A surface that mixes greasy side chains with carboxylates poses a chemical problem: a binder must cover the hydrophobic parts without stripping water from charges it cannot pair. Here that surface belongs to a DUF6985 domain-containing protein from an unclassified Pseudophaeobacter, and the binder is a nanobody.

Target: MEFFFDRYFWQAQLQSEDWAAFTGGTAILLTFAPEGRDESPLRADERALADWVERNLAQQKPHVLAAIYQAYPDLRQQFFVDFDIEENIQDLPSLETMQDLVQVIDLIGVNVHQISNDGIPYVGYEFSCAWDEEHGLGVLMHRDRIVELGAADVAMTLWMVEEDLDADGS

Starting nanobody: QVQLVESGGGLVQPGGSLRLSCVASGFTFRFSVTNWFRQAPGKEREFVAGVYRFSGRTYYADSVKGRFTVSRDDAKNTVYLQMNSLKPEDTGVYYCKRSVVGHYYDLWGQGTQVTVSS

In silico complex, binder last:
């Protein structure tokens, strides 16, 4: 894939048929190292981390969606508590399947962290979501394990990656 | 890419009305925020009003509450600012800004001039 520098970040555009329902048919924006890196061009080893993510978007998708789906009932309940929803305000649906998440999330981008474990990078998925249009939704993971789920900044936060790696290696 | 174009500005007398439009071209995110800002000469940009795309909730700066109304037409990818009971202090360049979560950058329109003068 071809990287370009966008003011602050090295980024690339990816196509994924597996994620197409969640992107509105547009390319996925991949960002390398959203925190803790300078503007220098990507090294070969850094490009290899990004290539790993490109190859594994399809494999990671069911793990990402399962985590969001399992969290959704609580996120939905908190939305109603926080906003005291009036009758005529659009309601958040209850969802019957993981595939129904297409109603309430859009994939905005994917972050490849410069930190890896066993040659596998940490990956952050960023979503916009119906229950929090201001802060969004982020899923940080390593291989098939969910490290953290929260607001969209979770997907780009380097100290969380460093903490997870330290806990694994200590 | 999303581009934002404002229109509808002009010269109006105090007490008059204007309706501004912010047209988005390209694709449109379902879960996003559109805000209006304004900038008077020699001053910083200030928030005026905004609307959430999905929920439809609106919110306003205290200085414009009751006089300004934000609305939208999703079929036209357009957000409107209806400005009533205009005052000289409403004079400035009005900008729309679109916020999408994640790698958010300030996506601003070019601005449209509003001048309130007798």
């Amino acid at each position: 894939m071809e990287f370009f520098f966008d003011r602050y970040f090295w980024q690339a555009q990816l196509q994924s048929e597996d994620w197409a329902a969640f992107t509105g048919g547009t390319a996925i924006l991949l960002t390398f190292a959203p925190e803790g890196r300078d503007e220098s061009p990507l090294r070969a080893d850094e490009r290899a981390l990004a290539d790993w993510v490109e190859r594994n978007l399809a494999q990671q998708k069911p793990h990402v969606l399962a985590a969001i789906y399992q969290a959704y009932p609580d996120l939905r309940q908190q939305f109603f508590v926080d906003f005291d929803i009036e009758e005529n305000i659009q309601d958040l649906p209850s969802l019957e399947t993981m595939q129904d998440l297409v109603q309430v999330i859009d994939l905005i981008g994917v972050n490849v962290h410069q930190i890896s474990n066993d040659g596998i990078p940490y990956v952050g998925y960023e979503f916009s979501c119906a229950w929090d249009e201001e802060h969004g939704l982020g899923v940080l993971m390593h291989r098939d394990r969910i490290v953290e789920l929260g607001a969209a900044d979770v997907a780009m936060t380097l100290w969380m990656v460093e903490e997870d790696l330290d806990a694994d290696g200590s | 890419q999303v581009q934002l174009v404002e229109s509808g500005g002009g010269l109006v007398q105090p007490g008059g009305s204007l309706r501004l439009s912010c047209v988005a071209s390209g694709f449109t995110f379902r879960f996003s925020v559109t805000n209006w800002f304004r900038q008077a000469p020699g001053k910083e940009r200030e928030f005026v009003a905004g609307v959430y795309r999905f929920s439809g909730r609106t919110y306003y700066a205290d200085s414009v509450k009751g006089r300004f109304t934000v609305s939208r037409d999703d079929a036209k990818n357009t957000v409107y600012l209806q400005m009533n009971s205009l005052k000289p202090e409403d004079t400035g360049v009005y900008y729309c800004k679109r916020s999408v979560v994640g790698h958010y950058y300030d996506l601003w329109g070019q601005g449209t001039q509003v001048t309130v003068s007798s």

All structures, and all verdicts on binding, come from computation rather than measurement. Numbering is sequential along each chain. Each variant mutates the incumbent, the best design so far. The starting nanobody has no reliable pose, so its residues have no assignable contacts.

## Several histidines

What do F31L and S32H in CDR1, R53H in CDR2 and V101H in CDR3 accomplish? Predicted affinity falls. No dependable pose emerges to explain why.

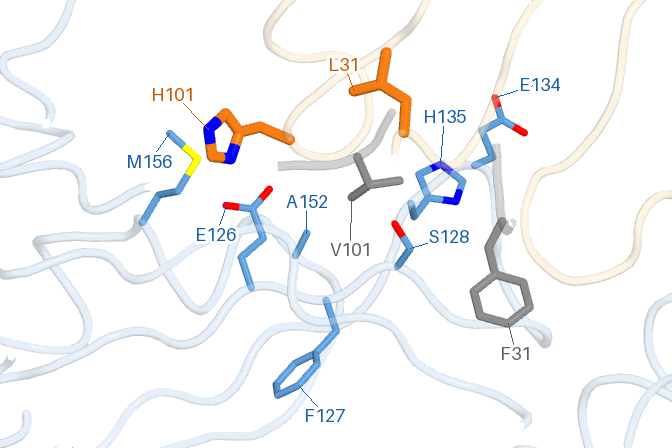
V101H and F31L near target Glu126, Ser128 and His135, with old side chains gray, new ones orange and target residues blue. Each close-up shows one of several predicted models, with close polar atoms joined by dashes; only those that persist from model to model count as bonds in the text.

## Leucine for aromatics

What if F31L is paired with Y105L in CDR3? Predicted affinity is lower. Both mutations remove rings, but the binder's placement remains too uncertain to interpret.

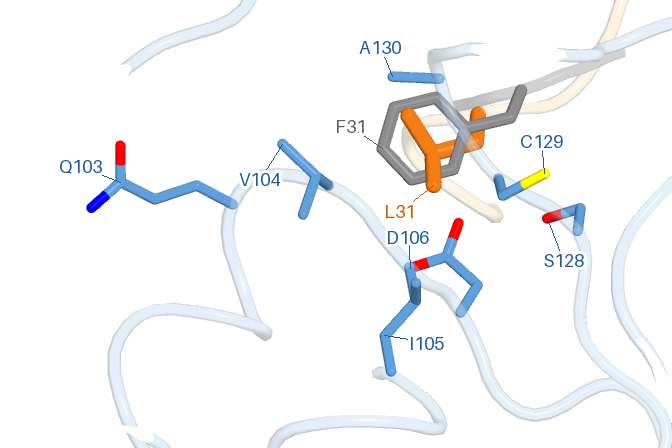
F31L beside target Val104, Ile105 and Asp106.

## Size and charge in CDR3

How does V100A fare with H103R? The pair is predicted to impair binding, again without a trustworthy model of the complex.

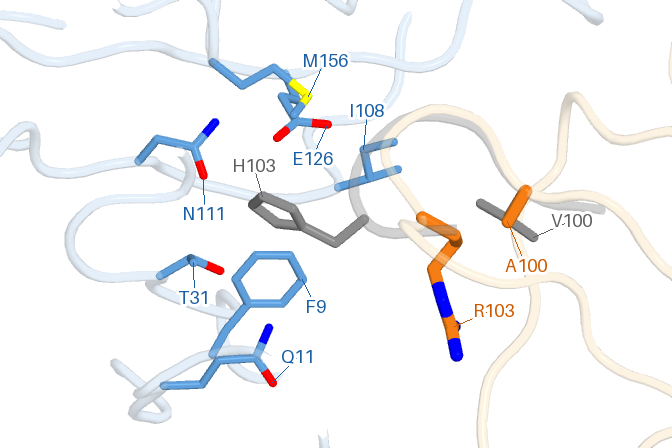
H103R and V100A with target Phe9, Ile108 and Glu126.

## Redistributing rings

Suppose F27L and F31L remove rings, S32Y adds one and Y105W enlarges another? Predicted affinity decreases, and the pose stays unresolved.

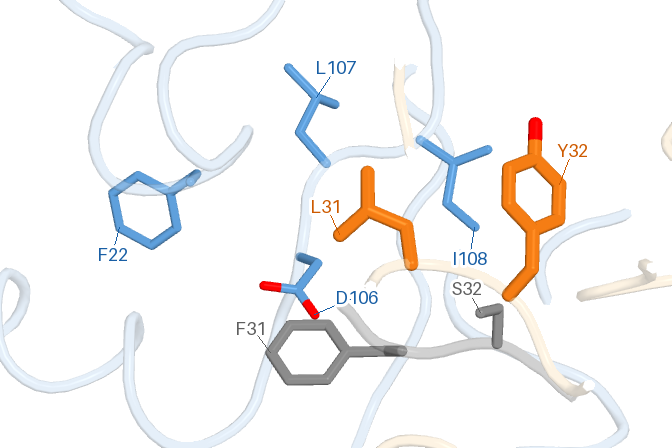
F31L and S32Y near target Phe22, Asp106 and Ile108, with the old binder overlaid on the new pose.

## Neighbors in CDR1

What follows from R30K, which keeps the charge, and F31W, which adds bulk? Predicted affinity drops. No reliable contacts point to a cause, and the starting design remains the incumbent.

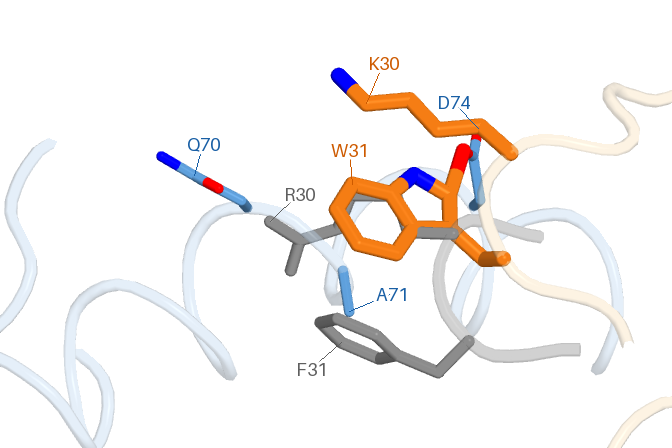
F31W and R30K near target Gln70, Ala71 and Asp74, with the old binder overlaid on the new pose.

## Positions 29 and 57

What happens with F29Y in CDR1 and R57F in CDR2? Predicted affinity rises sharply, and both mutations carry forward.

A defined pose appears, with binder Tyr29 against target Ile108 and binder Phe57 against target Phe83 and Ile89. A ring plausibly suits that hydrophobic patch better than charged arginine, though neither mutation is tested alone.

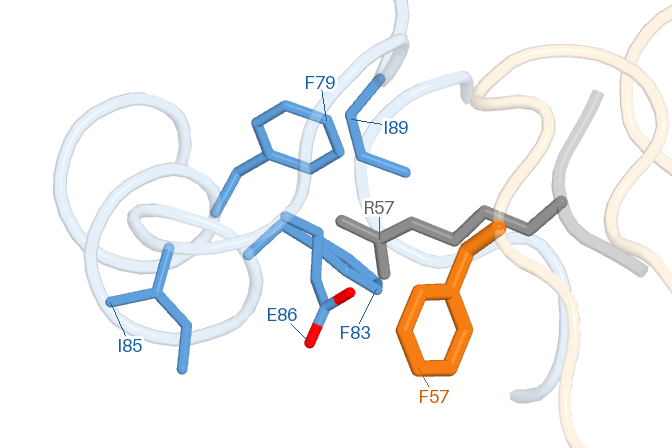
R57F with target Phe83, Ile85 and Ile89.

## Positions 32 and 52

Binder Ser32 hydrogen-bonds through its backbone to target Glu133, while binder Tyr52 rests on target Phe83 and bonds to Glu134. What do S32T and Y52H do?

Predicted affinity falls steeply, and the pose becomes unreliable. Threonine's branch may crowd the loop, or histidine may cover Phe83 poorly.

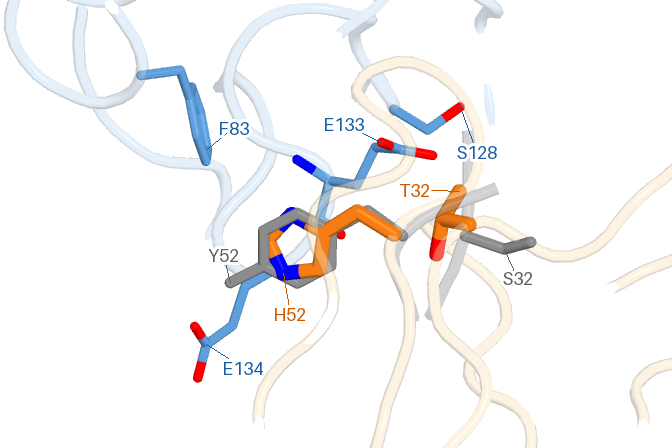
Y52H and S32T near target Phe83, Glu133 and Glu134, with the variant overlaid on the earlier pose.

## Glycines and phenylalanines

Binder Ser32 bonds to target Glu133. In CDR3, Val101 contacts target Ser128, His135, Gly136 and Ala152, Tyr104 meets target Met156, and Tyr105 grazes target Asp6 and Gln11. How do S32G, V101G, Y104F and Y105F fare?

Predicted affinity increases, making this variant the incumbent. Gly32 keeps the backbone bond, Gly101 only brushes the target, and Phe105 has no lasting contact. Phe104 now lies across target Leu29, Thr31, Ile108 through Asn111, and Glu126. Binder His103 gains target Phe9 and Asn111, although Tyr52 loses its hydrogen bond. Shedding a hydroxyl and a valine side chain may let CDR3 settle against these strands.

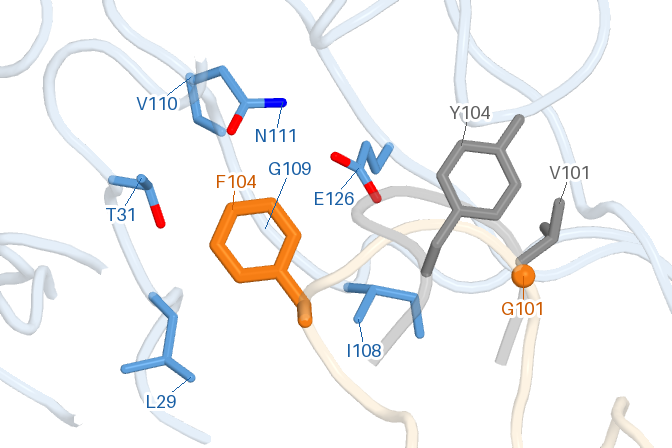
Y104F and V101G with target Leu29, Ile108 and Asn111, the old binder overlaid on the new pose.

## Resizing two rings

Binder Phe31 covers target Val104 through Asp106 and Ser128 through Ala130, and Phe104 spans the strands around target Gly109. What comes of F31W with F104L?

Predicted affinity is much lower. Trp31 keeps those contacts and adds target Gln103 and Glu133, but Leu104 merely grazes target Glu126, and binder Val100 and His103 lose packing. A loosened CDR3 is the likelier cause.

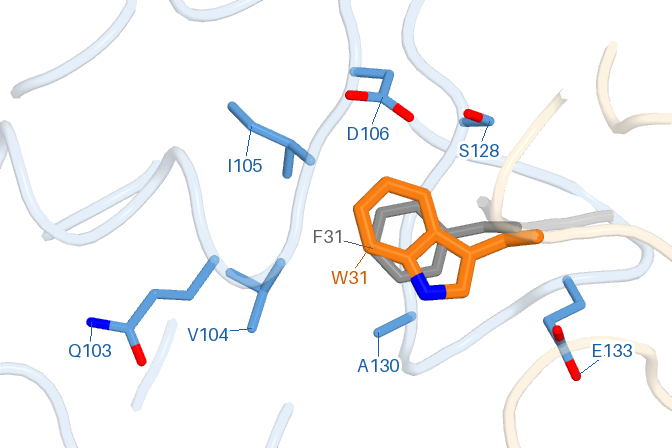
F31W with target Val104, Asp106 and Ala130.

## Across all three loops

Binder Phe31 sits by target Ile105, Ser55 bonds to target Glu133, Phe57 touches target Phe83, and Val100 meets target Ile108 and Ser128. What about F31W, S55R, F57I and V100M?

They are predicted to impair binding severely. Trp31 loses target Ile105 and Asp106, Arg55 trades its bonds for contact with target Ile89, Ile57 disengages and Met100 makes only glancing contact. Binder Tyr52 also leaves Phe83, so uncovering that ring probably contributes.

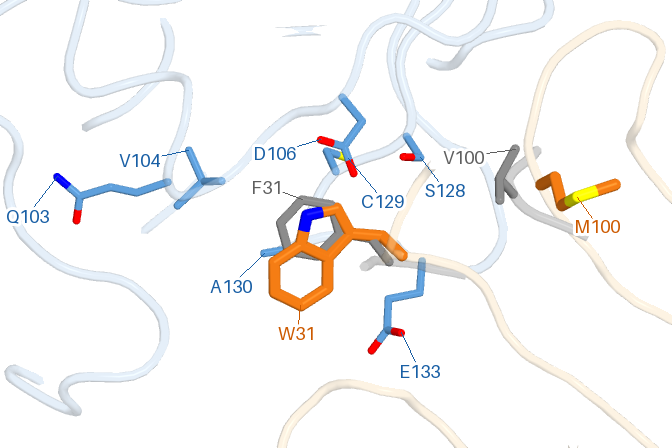
F31W and V100M with target Val104, Asp106 and Ser128.

## Rearranging charge

Binder Arg30 forms a salt bridge with target Asp106 and bonds to the backbone of target Val102 and Ile105, beside the packed Phe31. Binder Arg53 bonds through its backbone to target Glu133, and His103 bonds to target Asn111 and Glu126. What results from R30E, F31S, R53S and H103K?

Predicted affinity plummets and the pose changes. Glu30, Ser31 and Ser53 hold no stable contacts, and Lys103 just brushes Asp106. Glutamate would likely repel that aspartate, and serine cannot replace a ring's surface.

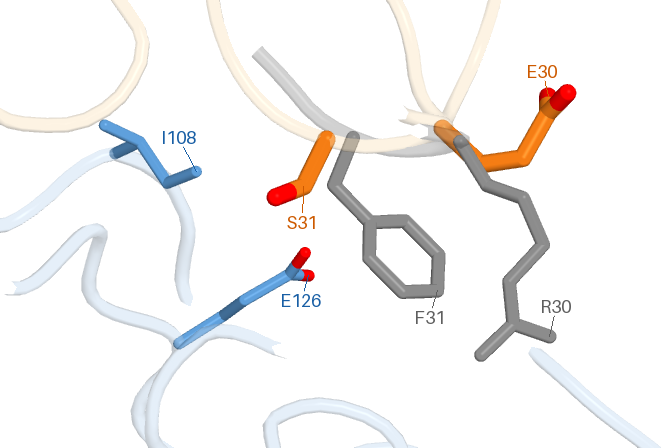
F31S and R30E near target Ile108 and Glu126, with the old binder overlaid on the new pose.

## Two hydroxyls in CDR2

Binder Tyr52 lies against target Phe83 and Glu133, and Ser55 bonds to Glu133 by backbone and side chain. What is the effect of Y52F with S55H?

Predicted affinity is higher, and both mutations join the incumbent. Phe52 keeps the same packing, suggesting that the hydroxyl had become dispensable. His55 retains the backbone bond, reaches target Phe79, Asp91 and Leu92, and bonds to the backbone of target Ala130. An imidazole can both pack and hydrogen-bond, which probably suits this mixed spot.

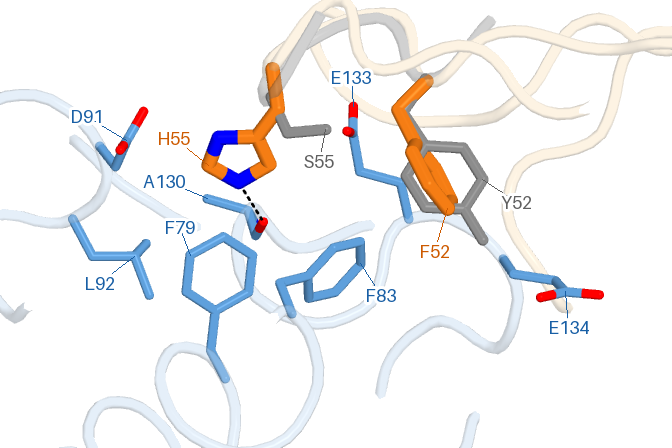
S55H and Y52F with target Phe79, Phe83, Leu92 and Glu133.

## Smaller side chains

Binder Phe57 contacts target Phe83 and Ile85. Binder His103 touches target Phe9, Thr31 and Met156 while bonding to Asn111 and Glu126. What do F57L and H103A bring?

Predicted affinity decreases greatly. Neither replacement keeps a steady contact. Binder Phe104 shifts from target Leu29 toward Phe9 and Met156, but apparently cannot compensate.

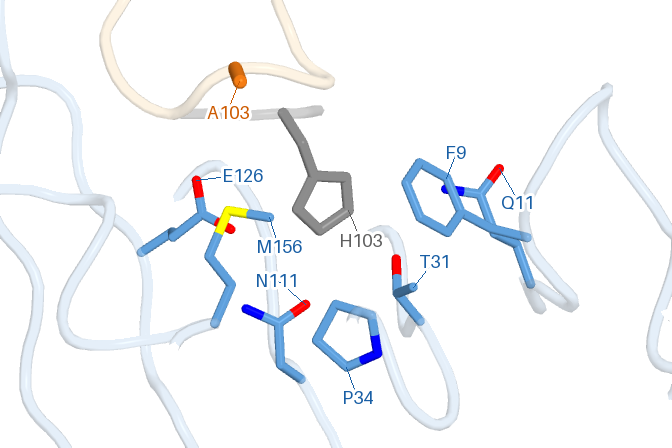
H103A with target Phe9, Asn111 and Glu126.

## Around the glutamate

Binder Gly32 and Arg53 both bond to target Glu133 through their backbones. How do G32H and R53K fare?

Predicted affinity falls a long way. Both bonds survive, though binder His55 loses its own to Glu133. The contacts explain little, but crowding at position 32 is possible.

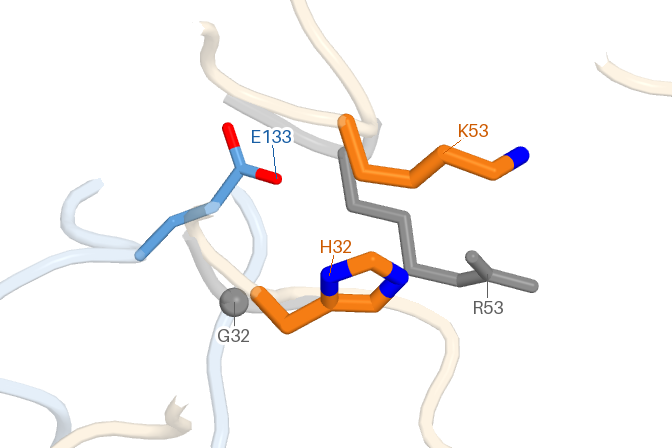
G32H and R53K beside target Glu133.

## Arginines in two loops

Binder Phe54 rests on target Ala130, and His55 reaches target Phe79 and Leu92. Binder His103 and Phe104 both engage target Thr31, Asn111 and Glu126. What follows from F54L, H55R, H103Q and F104R?

Predicted affinity is far lower. Leu54 keeps its contacts, and Arg55 and Arg104 form salt bridges with target Glu133 and Glu126, respectively. However, Gln103 disengages, and target Leu29, Leu92 and Ile108 lose these packing partners. The ion pairs, which carry a desolvation cost, seem not to repay those losses.

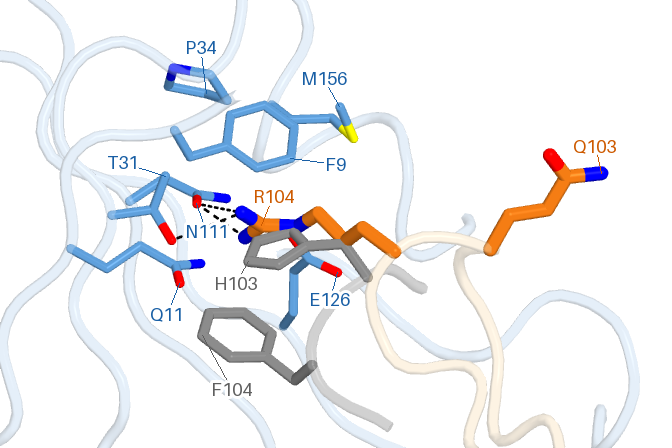
F104R and H103Q with target Phe9, Asn111 and Glu126, the old binder overlaid on the new pose.

## Bulk in CDR3

Binder Phe54 meets target Ala130, Val100 contacts target Ile108 and Ser128, Gly102 skims target Glu126 and Ala152, and Phe104 covers the strands. What happens with F54L, V100T, G102L and F104W?

Predicted affinity drops heavily. Leu54 stays in place, but Thr100, Leu102 and Trp104 only graze the target, and binder His103 loses its side-chain bonds. The bulkier loop probably no longer fits.

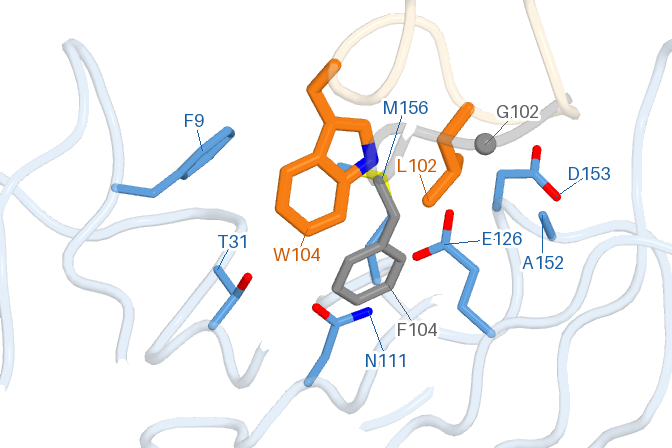
F104W and G102L near target Asn111, Glu126 and Met156, with the old binder overlaid on the new pose.

## Charges for glycines

Binder Phe52 touches target Phe83 and Glu133, Gly101 and Gly102 skim target Ala152, and Phe105 now rests on target Ile108. What do F52W, G101R, G102E and F105I yield?

They are predicted to impair binding badly. Trp52 adds target Asp132 and Arg101 reaches Ile108, but Glu102 finds no partner and Ile105 only brushes target Arg7 and Phe9. Binder His103 loses its bond to target Asn111 and its backbone bond to Glu126, suggesting that the glycines help position it.

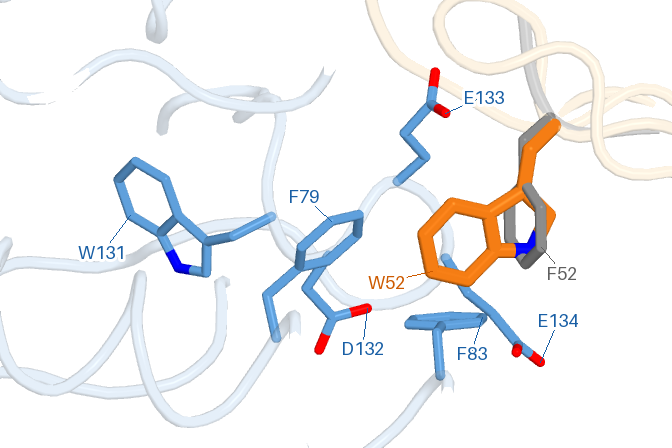
F52W with target Phe83, Asp132 and Glu133.

## What the target wants

The best design carries F29Y, S32G, Y52F, S55H, R57F, V101G, Y104F and Y105F. Its modelled interface is confident, and its predicted affinity is far higher than at the start.

Final nanobody: QVQLVESGGGLVQPGGSLRLSCVASGFTYRFGVTNWFRQAPGKEREFVAGVFRFHGFTYYADSVKGRFTVSRDDAKNTVYLQMNSLKPEDTGVYYCKRSVGGHFFDLWGQGTQVTVSS

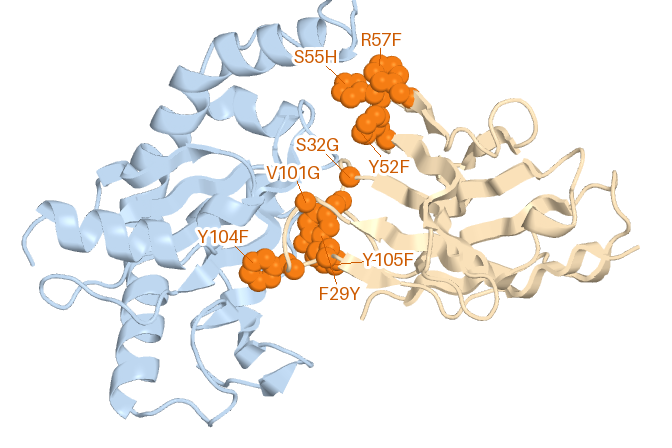
The final complex, with the target pale blue, the binder pale orange and side chains changed from the start as orange spheres.

Because mutations always arrive in groups, individual preferences remain inferences. In CDR1, the predictions favor Tyr29 on target Ile108, Arg30 paired with target Asp106, Phe31 between target Ile105 and Cys129, and a small residue at 32. In CDR2, they favor phenylalanines at 52 and 57 over target Phe83, and histidine at 55 beside target Phe79 and Leu92. Backbone bonds from binder positions 32, 53, 54 and 55 hold target Glu133.

In CDR3, they favor Val100 and Phe105 on target Ile108, glycines at 101 and 102, His103 bonded to target Asn111 and Glu126, and Phe104 across the strands. They disfavor acid at 30, aliphatic residues at 57, resized rings at 31 or 104, bulk in place of the glycines, and salt bridges gained at the expense of packing.